The target is the reverse transcriptase zinc-binding domain-containing protein from Polyporaceae.

Target sequence: MAEVDSSMPSKEFDALLEGIPRRHANLLVQFRTNHVPLQSYLHRFGRAPDATCPTCLQEPETVAHYLFACPTYSLHRAIHFRTLCFSGRTLRTLLNSRDALRPLFAYINTTGRLRTVFGTLPDPCPDDDDTV

Starting antibody Fv, numbered sequentially along each chain: VH: QVQLVQSGAEVKKPGSSVKVSCKASGYTITNYSMHWVRQAPGQGLEWMGIINPKTGKTYYNQRFKGRVTITADESTSTAYMELSSLRSEDTAVYYCARLPTLTDNKSYWGQGTLVTVSS VL: DIVMTQTPLSLSVTPGQPASISCRSSQSLEDGFGYSRLHWYLQKPGQSPQLLIYKGSNRASGVPDRFSGSGSGTDFTLKISRVEAEDVGVYYCMQDYSREYTFGQGTKLEIK

The two are predicted to dock like this:
Amino acid sequence: MAEVDSSMPSKEFDALLEGIPRRHANLLVQFRTNHVPLQSYLHRFGRAPDATCPTCLQEPETVAHYLFACPTYSLHRAIHFRTLCFSGRTLRTLLNSRDALRPLFAYINTTGRLRTVFGTLPDPCPDDDDTV
Amino acid sequence: QVQLVQSGAEVKKPGSSVKVSCKASGYTITNYSMHWVRQAPGQGLEWMGIINPKTGKTYYNQRFKGRVTITADESTSTAYMELSSLRSEDTAVYYCARLPTLTDNKSYWGQGTLVTVSS
Amino acid sequence: DIVMTQTPLSLSVTPGQPASISCRSSQSLEDGFGYSRLHWYLQKPGQSPQLLIYKGSNRASGVPDRFSGSGSGTDFTLKISRVEAEDVGVYYCMQDYSREYTFGQGTKLEIK
């Protein structure tokens, strides 16, 4: 079964979403609610014949597998998550921390895994978006 | 109880192909990916590739440059590895194996199939 | 590709004495769940490989407790606290951290 972010601190997450573009916010919500179209999701809703990761072929492609374990993307994690401390590599931190936004979306973009659905997403933290 | 039983030894000429079978029993073959690993005489282990038997999707070690094809037949619970354009350095024992994953800590290996490539 | 380097390549041990085998990877094998994607296999003479240790330090089912694995990152060790005659064979480390699985060159263990 796919991991869901159990922290679900709605007020803090809502504040995070208000500071970023709508496309990025929508994808973060899909990650948090386990509705991102990875293979486990597609299988659960009848869109794929099984849940096995289509690139590594070893285990179900859950959100946790994609973000933390898939051997296809081990180098991508080493590159893009290296600026996060080890405690910052949890579902809660990746999906709820402003410091994780740029690393997370760089990971999503460079893996290309979701490109056919979401395209390439620009930098979620443009400099002039700090003021509201 | 889980068993992987492979086809018998083969002697092949350079330039030909070989197809090794691996029959699984004691589990449903489509529930676990299958790997192929080879070992040249007196040498170490070399990973060749993996198949998801349910979908037929594969990924191969780039060292083989498209000479390897792995397939599976759910109806007979059998996986196959075919190696084409054989060379003398392809002489090896070929193993099918179910290897550990993050959620499955078990490993099962076939008995091995010796393929000898000689003129 | 992740290169796996074993030392020593050959080891001759008096029965009852300890043995230690090192495996070094060209990059860290620690995944995002905190597991070491490093496994140890033993291939006894004339047999297929068998799993001894998975995820760095976990003994596979049926493996005697004289076998232990340790290490993290790039440096891993397999120890046999008291070598027995049945322990002869070639020991391999293997990584599945990347999609291109690789094995070490092997360490042949013999009895003196």

Structures and outcomes alike come from computed predictions of the interface, with nothing measured in the lab.

## Design 1: VH 52 and 102

VH p.Asn52Leu + p.Leu102Val ranks far worse than the starting Fv, our first reference. There, VH Asn52 in CDR-H2 hydrogen-bonds to target Asp50 and rests against Thr52, while VH Leu102 in CDR-H3 meets target Glu59 through packing and a backbone hydrogen bond. The variant cannot be placed reliably on the target. Leucine lacks asparagine's polar amide and valine shortens the CDR-H3 side chain, so either mutation could be responsible.

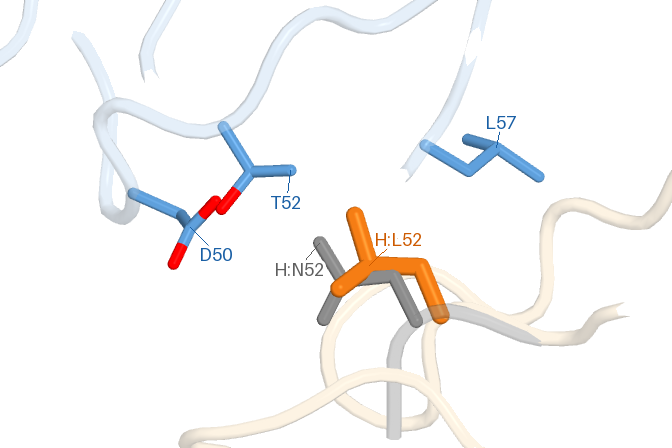
VH p.Asn52Leu, with the old side chain in gray, the new one in orange, and target Asp50, Thr52 and Leu57 in blue. Each close-up shows one of several predicted models, with close polar atoms joined by dashes; some don't hold up in repeat predictions, and the text doesn't count them.

## Design 2: VL 32 and 33

In CDR-L1, VL p.Gly32Asp + p.Phe33Trp also ranks far worse, with no dependable binding mode predicted. In the reference, VL Gly32 makes a main-chain hydrogen bond with the backbone of target Phe68, and VL Phe33 covers target Ala64, Phe68 and Ala69. Aspartate may disturb that close backbone approach, or tryptophan may be too large for the hydrophobic patch.

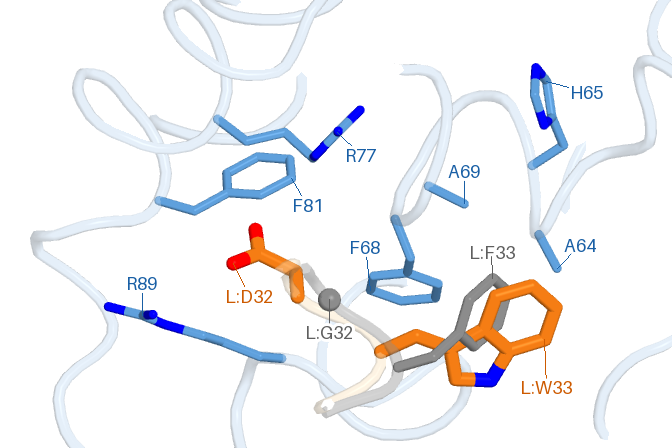
VL p.Gly32Asp + p.Phe33Trp near target Ala64, His65, Phe68 and Ala69.

## Design 3: VL 99

The single mutation VL p.Arg99Pro ranks far worse. This CDR-L3 arginine hydrogen-bonds to the backbone of target Thr55 and lies along Cys56 and Thr72. Proline has neither its reach nor its hydrogen-bond donors, and it constrains the loop, which plausibly explains why the modelled complex becomes uncertain.

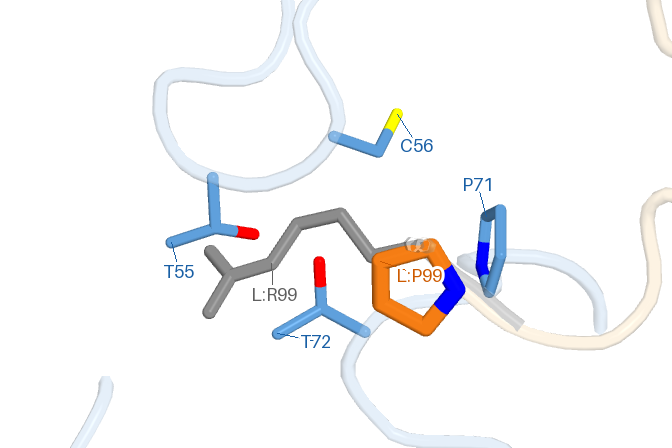
VL p.Arg99Pro with target Thr55, Cys56, Pro71 and Thr72.

## Design 4: VL 34 and 37

With VL p.Gly34Arg + p.Arg37Leu, the design ranks far worse and has no trustworthy placement. The direct contacts of these CDR-L1 residues hardly explain it: VL Gly34 has no consistent partner, and VL Arg37 only grazes target Gln58, Glu59 and Ala69. Perhaps the glycine supports the loop's shape, or the arginine's charge is useful near target Glu59.

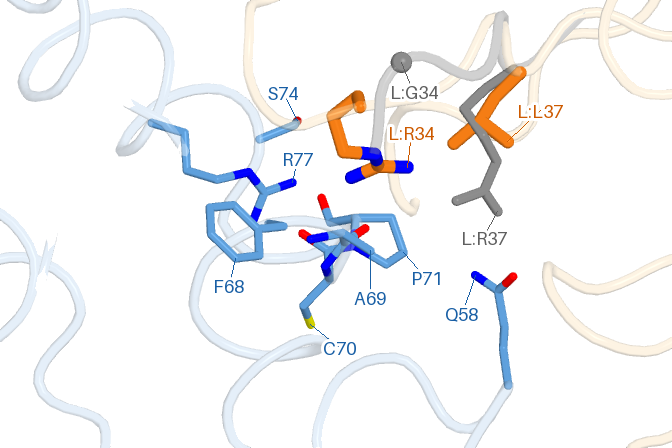
VL p.Gly34Arg + p.Arg37Leu laid onto the reference pose, with target Gln58, Phe68, Ala69 and Pro71.

## Design 5: VH 52

VH p.Asn52Arg ranks better and becomes the reference. The hydrogen bond to target Asp50 is replaced by a salt bridge, and the arginine also hydrogen-bonds to target Thr52 while packing against Thr52 and Leu57. A charged tip on a long aliphatic stem seems well matched to an acid beside a hydrophobic residue.

Elsewhere, VH Thr55 now meets target Asp50. CDR-L3 gains backbone hydrogen bonds from VL Tyr97 to target Ser74 and from VL Arg99 to the main chain of target Pro71.

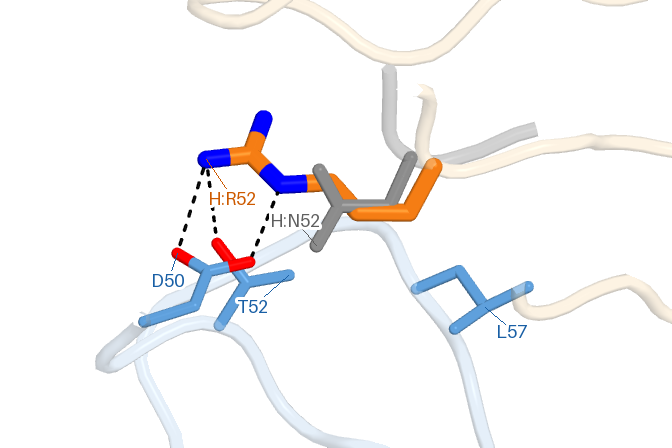
VH p.Asn52Arg beside target Asp50, Thr52 and Leu57.

## Design 6: VH 33

Against this new reference, VH p.Ser33Asn ranks far worse. VH Ser33, in CDR-H1, hydrogen-bonds to the backbone of target Leu57. Asparagine can form hydrogen bonds too, yet no convincing complex emerges. The likely difficulty is geometry, since a larger amide may not fit where a short serine approaches the target's main chain.

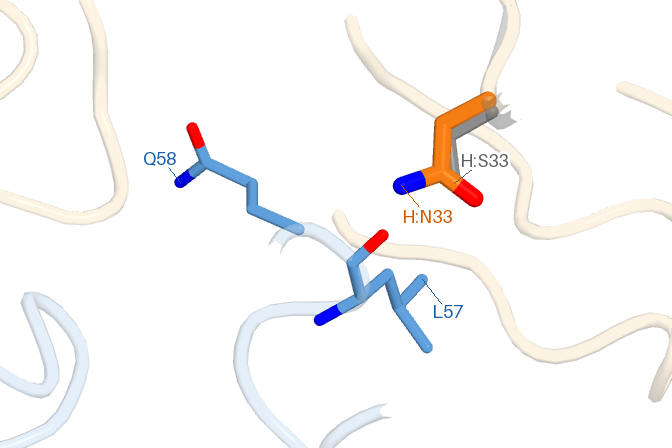
VH p.Ser33Asn laid onto the reference pose, with target Leu57 and Gln58.

## Design 7: VH 57

Reversing a CDR-H2 charge with VH p.Lys57Asp ranks worse. The lysine spans target Pro54 and Leu57, whereas aspartate reaches only Leu57. VH Thr55 also leaves target Asp50, and the backbone bond between VL Arg99 and target Pro71 disappears. The shorter side chain probably costs packing, and its negative charge may be unwelcome in a loop facing target Asp50.

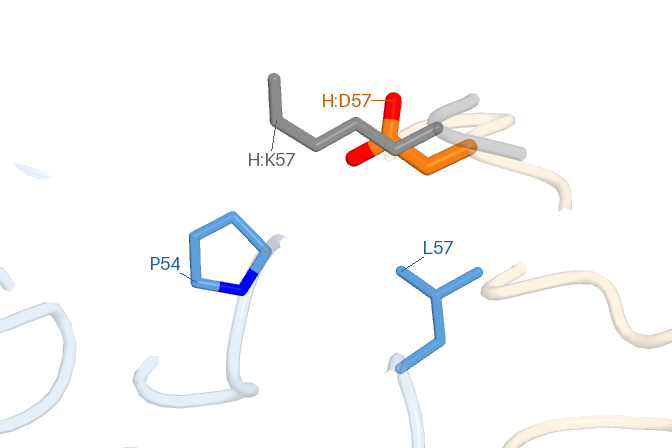
VH p.Lys57Asp with target Pro54 and Leu57.

## Design 8: VH 52

VH p.Arg52Gln ranks far worse. Glutamine preserves much of the arginine's arrangement, hydrogen-bonding to target Asp50 and Thr52 and packing against Thr52 and Leu57. What goes is the salt bridge, along with the contact between VH Thr55 and target Asp50. With so much else retained, the comparison suggests that positive charge is a large part of arginine's advantage.

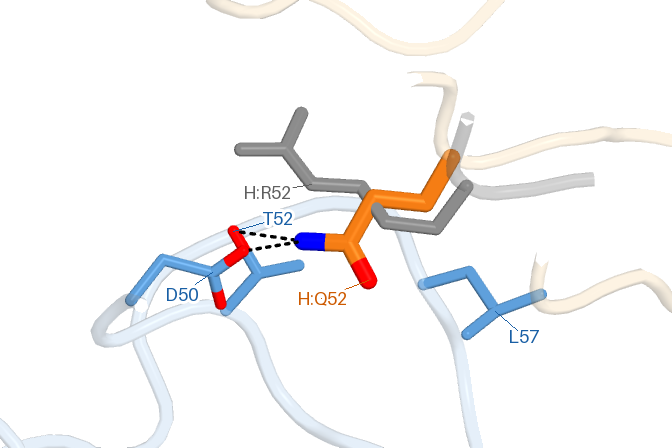
VH p.Arg52Gln beside target Asp50, Thr52 and Leu57.

## Design 9: VL 97

VL p.Tyr97Asp ranks about the same and is not carried forward. This CDR-L3 position stops packing against target Ser74 but keeps its backbone hydrogen bond to that residue. VL Arg37 picks up a hydrogen bond to target Gln58, while VL Arg99 loses its backbone bond to target Pro71. The aromatic ring appears dispensable, perhaps because the main chain supplies the more useful interaction.

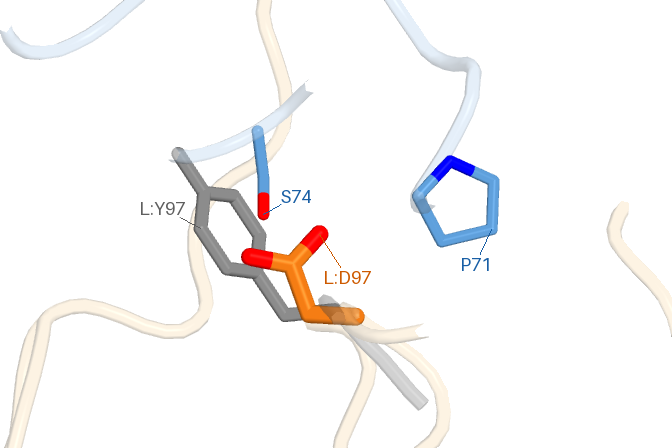
VL p.Tyr97Asp with target Pro71 and Ser74.

## Design 10: VL 33

VL p.Phe33Glu leaves the ranking essentially unchanged, so the reference stands. Glutamate still touches target Ala64 and Ala69 but loses Phe68. The backbones of VH Leu99 and Pro100 gain hydrogen bonds to target Gln58, and VL Arg37 forms a salt bridge with target Glu59.

In exchange, VH Thr55 comes off target Asp50, and the hydrogen bonds from VL Tyr97 to target Ser74 and VL Tyr101 to target Gln58 are lost. These shifts may balance out, allowing an acid beside a nonpolar patch.

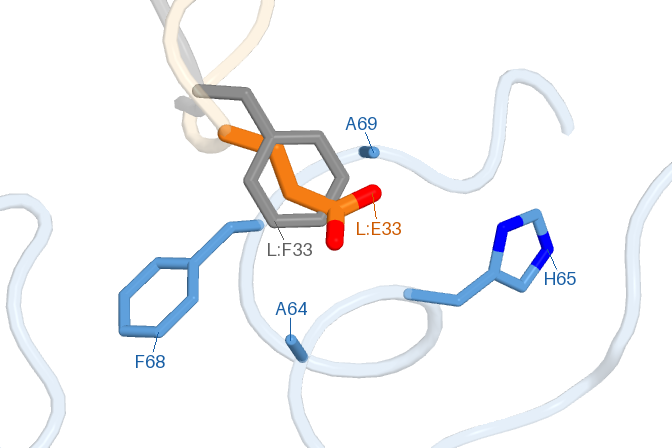
VL p.Phe33Glu near target Ala64, His65, Phe68 and Ala69.

## Design 11: VH 52

The aromatic substitution VH p.Arg52Tyr ranks far worse, leaving the Fv's position on the target unresolved. Tyrosine cannot reproduce arginine's salt bridge to target Asp50, and its rigid ring may fit poorly against target Thr52 and Leu57. As with glutamine, a neutral hydrogen-bond donor seems an inadequate replacement.

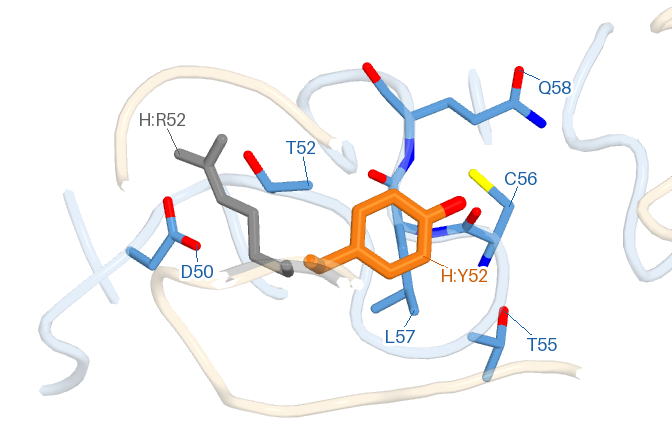
VH p.Arg52Tyr laid onto the reference pose, with target Asp50, Thr52 and Thr55 through Gln58.

## Design 12: VH 50

VH p.Ile50Gln ranks far worse than the reference. The isoleucine, in CDR-H2, sits against target Leu57 and Gln58; the variant's model is too uncertain for its contacts to be read. Glutamine is of broadly similar size, so the loss probably reflects a preference for a branched, nonpolar surface next to target Leu57.

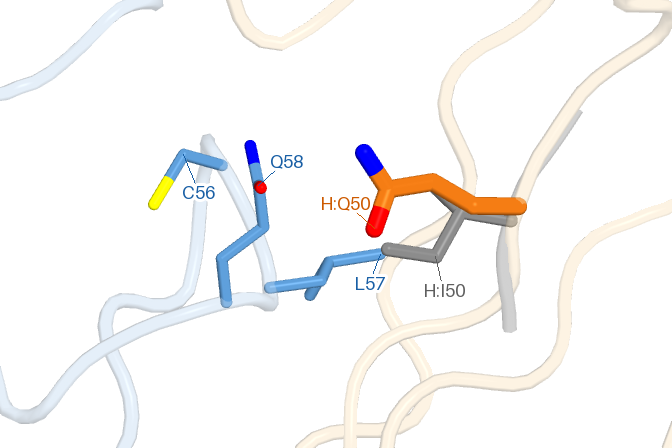
VH p.Ile50Gln laid onto the reference pose, with target Cys56, Leu57 and Gln58.

## Design 13: VH 58 and VL 33

Together, VH p.Thr58Trp + VL p.Phe33Leu rank better, and both enter the reference. VH position 58, in CDR-H2, only brushes target Leu57 before and after. VL Leu33 keeps the phenylalanine's contacts with target Ala64, Phe68 and Ala69, so a smaller hydrophobe can cover this patch.

VL Arg37 gains a salt bridge to target Glu59, while VL Tyr97 loses its backbone bond to target Ser74. The local contacts do not explain the improvement, and neither mutation can be credited alone.

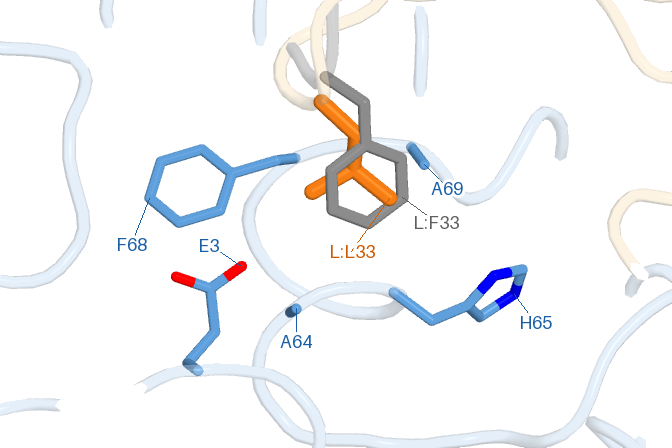
VL p.Phe33Leu near target Ala64, His65, Phe68 and Ala69.

## Design 14: VL 98 and 99

VL p.Ser98Asp + p.Arg99Pro ranks worse than the updated reference. VL Ser98 lightly touches target Pro71 and Ser74, and aspartate keeps only the former. VL Pro99 packs against target Pro71 and Thr72 but forfeits arginine's hydrogen bonds to the backbones of target Thr55 and Pro71. VH Leu102 gains packing against target Glu59.

Unlike design 3, this complex stays defined. Both proline designs fall back, which points to the lost arginine, though the aspartate may contribute here.

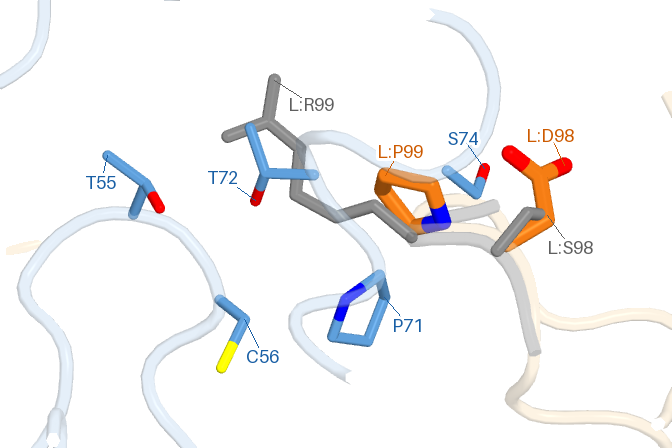
VL p.Ser98Asp + p.Arg99Pro with target Thr55, Cys56, Pro71, Thr72 and Ser74.

## Design 15: VL 98

VL p.Ser98Thr ranks better and is carried forward. Like serine, threonine only skims target Pro71 and Ser74, so the contact changes lie elsewhere. VH His35 now hydrogen-bonds to target Gln58, and both it and VH Ile50 gain packing against that residue.

Meanwhile, VL Tyr101 eases away from target Gln58, VL Leu33 from target Ala64, and VL Arg37 loses its salt bridge to target Glu59. The β-branched threonine may adjust CDR-L3 so that the target seats more closely against VH.

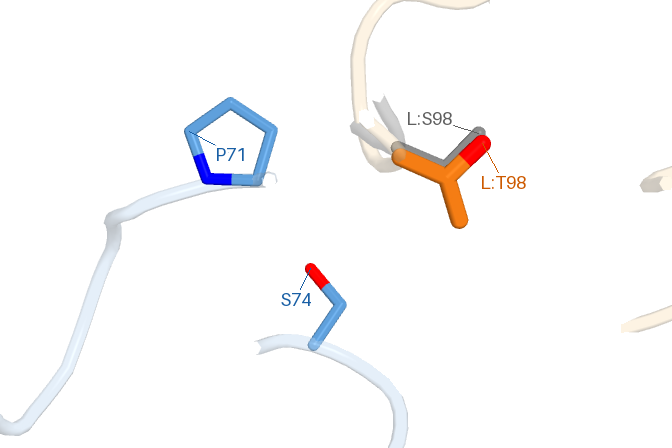
VL p.Ser98Thr with target Pro71 and Ser74.

## Design 16: VL 101

With VL p.Tyr101Phe the design ranks about level, and the reference is retained. The CDR-L3 tyrosine makes only glancing contact with target Gln58, whereas phenylalanine packs against it. VH His35 and Ile50 lose their contacts with that same residue, including the histidine's hydrogen bond. Removing the hydroxyl seems to exchange one way of holding the glutamine for another.

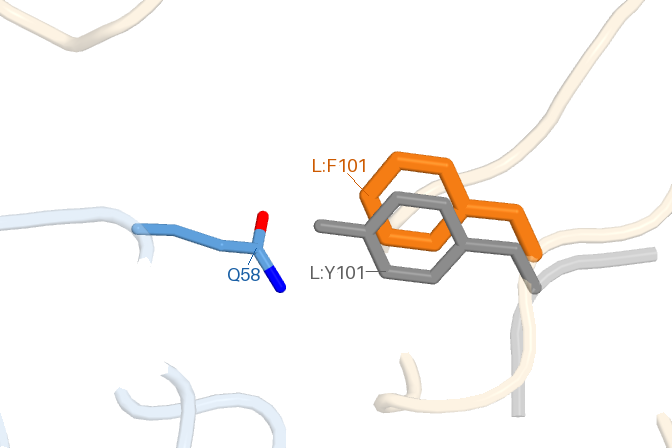
VL p.Tyr101Phe beside target Gln58.

## The top-ranked design and what the target favors

Design 15 is the best overall, carrying VH p.Asn52Arg + p.Thr58Trp and VL p.Phe33Leu + p.Ser98Thr. It ranks far better than the start, and its interface is predicted with confidence.

Final sequences: VH: QVQLVQSGAEVKKPGSSVKVSCKASGYTITNYSMHWVRQAPGQGLEWMGIIRPKTGKWYYNQRFKGRVTITADESTSTAYMELSSLRSEDTAVYYCARLPTLTDNKSYWGQGTLVTVSS VL: DIVMTQTPLSLSVTPGQPASISCRSSQSLEDGLGYSRLHWYLQKPGQSPQLLIYKGSNRASGVPDRFSGSGSGTDFTLKISRVEAEDVGVYYCMQDYTREYTFGQGTKLEIK

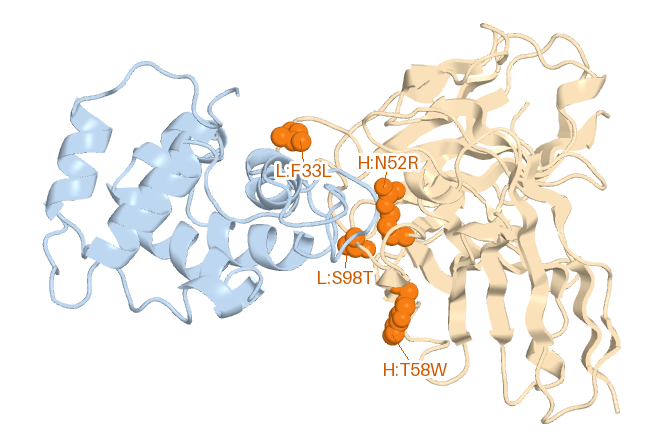
The whole final complex, with the target in pale blue, the Fv in pale orange, and side chains that differ from the start as orange spheres.

On VH, the predictions favor arginine at position 52, pairing with target Asp50 while reaching Thr52 and Leu57; asparagine, glutamine and tyrosine all rank below it. Around target Leu57 they favor a small hydrogen-bonding serine at VH 33, a hydrophobic isoleucine at VH 50 and a long, basic lysine at VH 57. VH His35, Thr101 and Leu102 extend this surface over target Gln58 and Glu59, although none is varied alone.

On VL, they favor Arg99 for its hydrogen bonds to the target's backbone, and keeping Gly32 beside target Phe68. VL 33 is more permissive: leucine appears in the best design, and glutamate ranks level with phenylalanine. Threonine is preferred to serine at VL 98, apparently indirectly, while the ring of VL Tyr97 and the hydroxyl of VL Tyr101 seem optional.

The predictions argue against removing the charge at VH 52, putting an amide at VH 33 or 50, an acid at VH 57, or proline at VL 99. Both paired mutations that replace a CDR-L1 glycine also rank far worse, so VL Gly32, Gly34 and Arg37 are safest left alone, though their separate contributions remain unknown.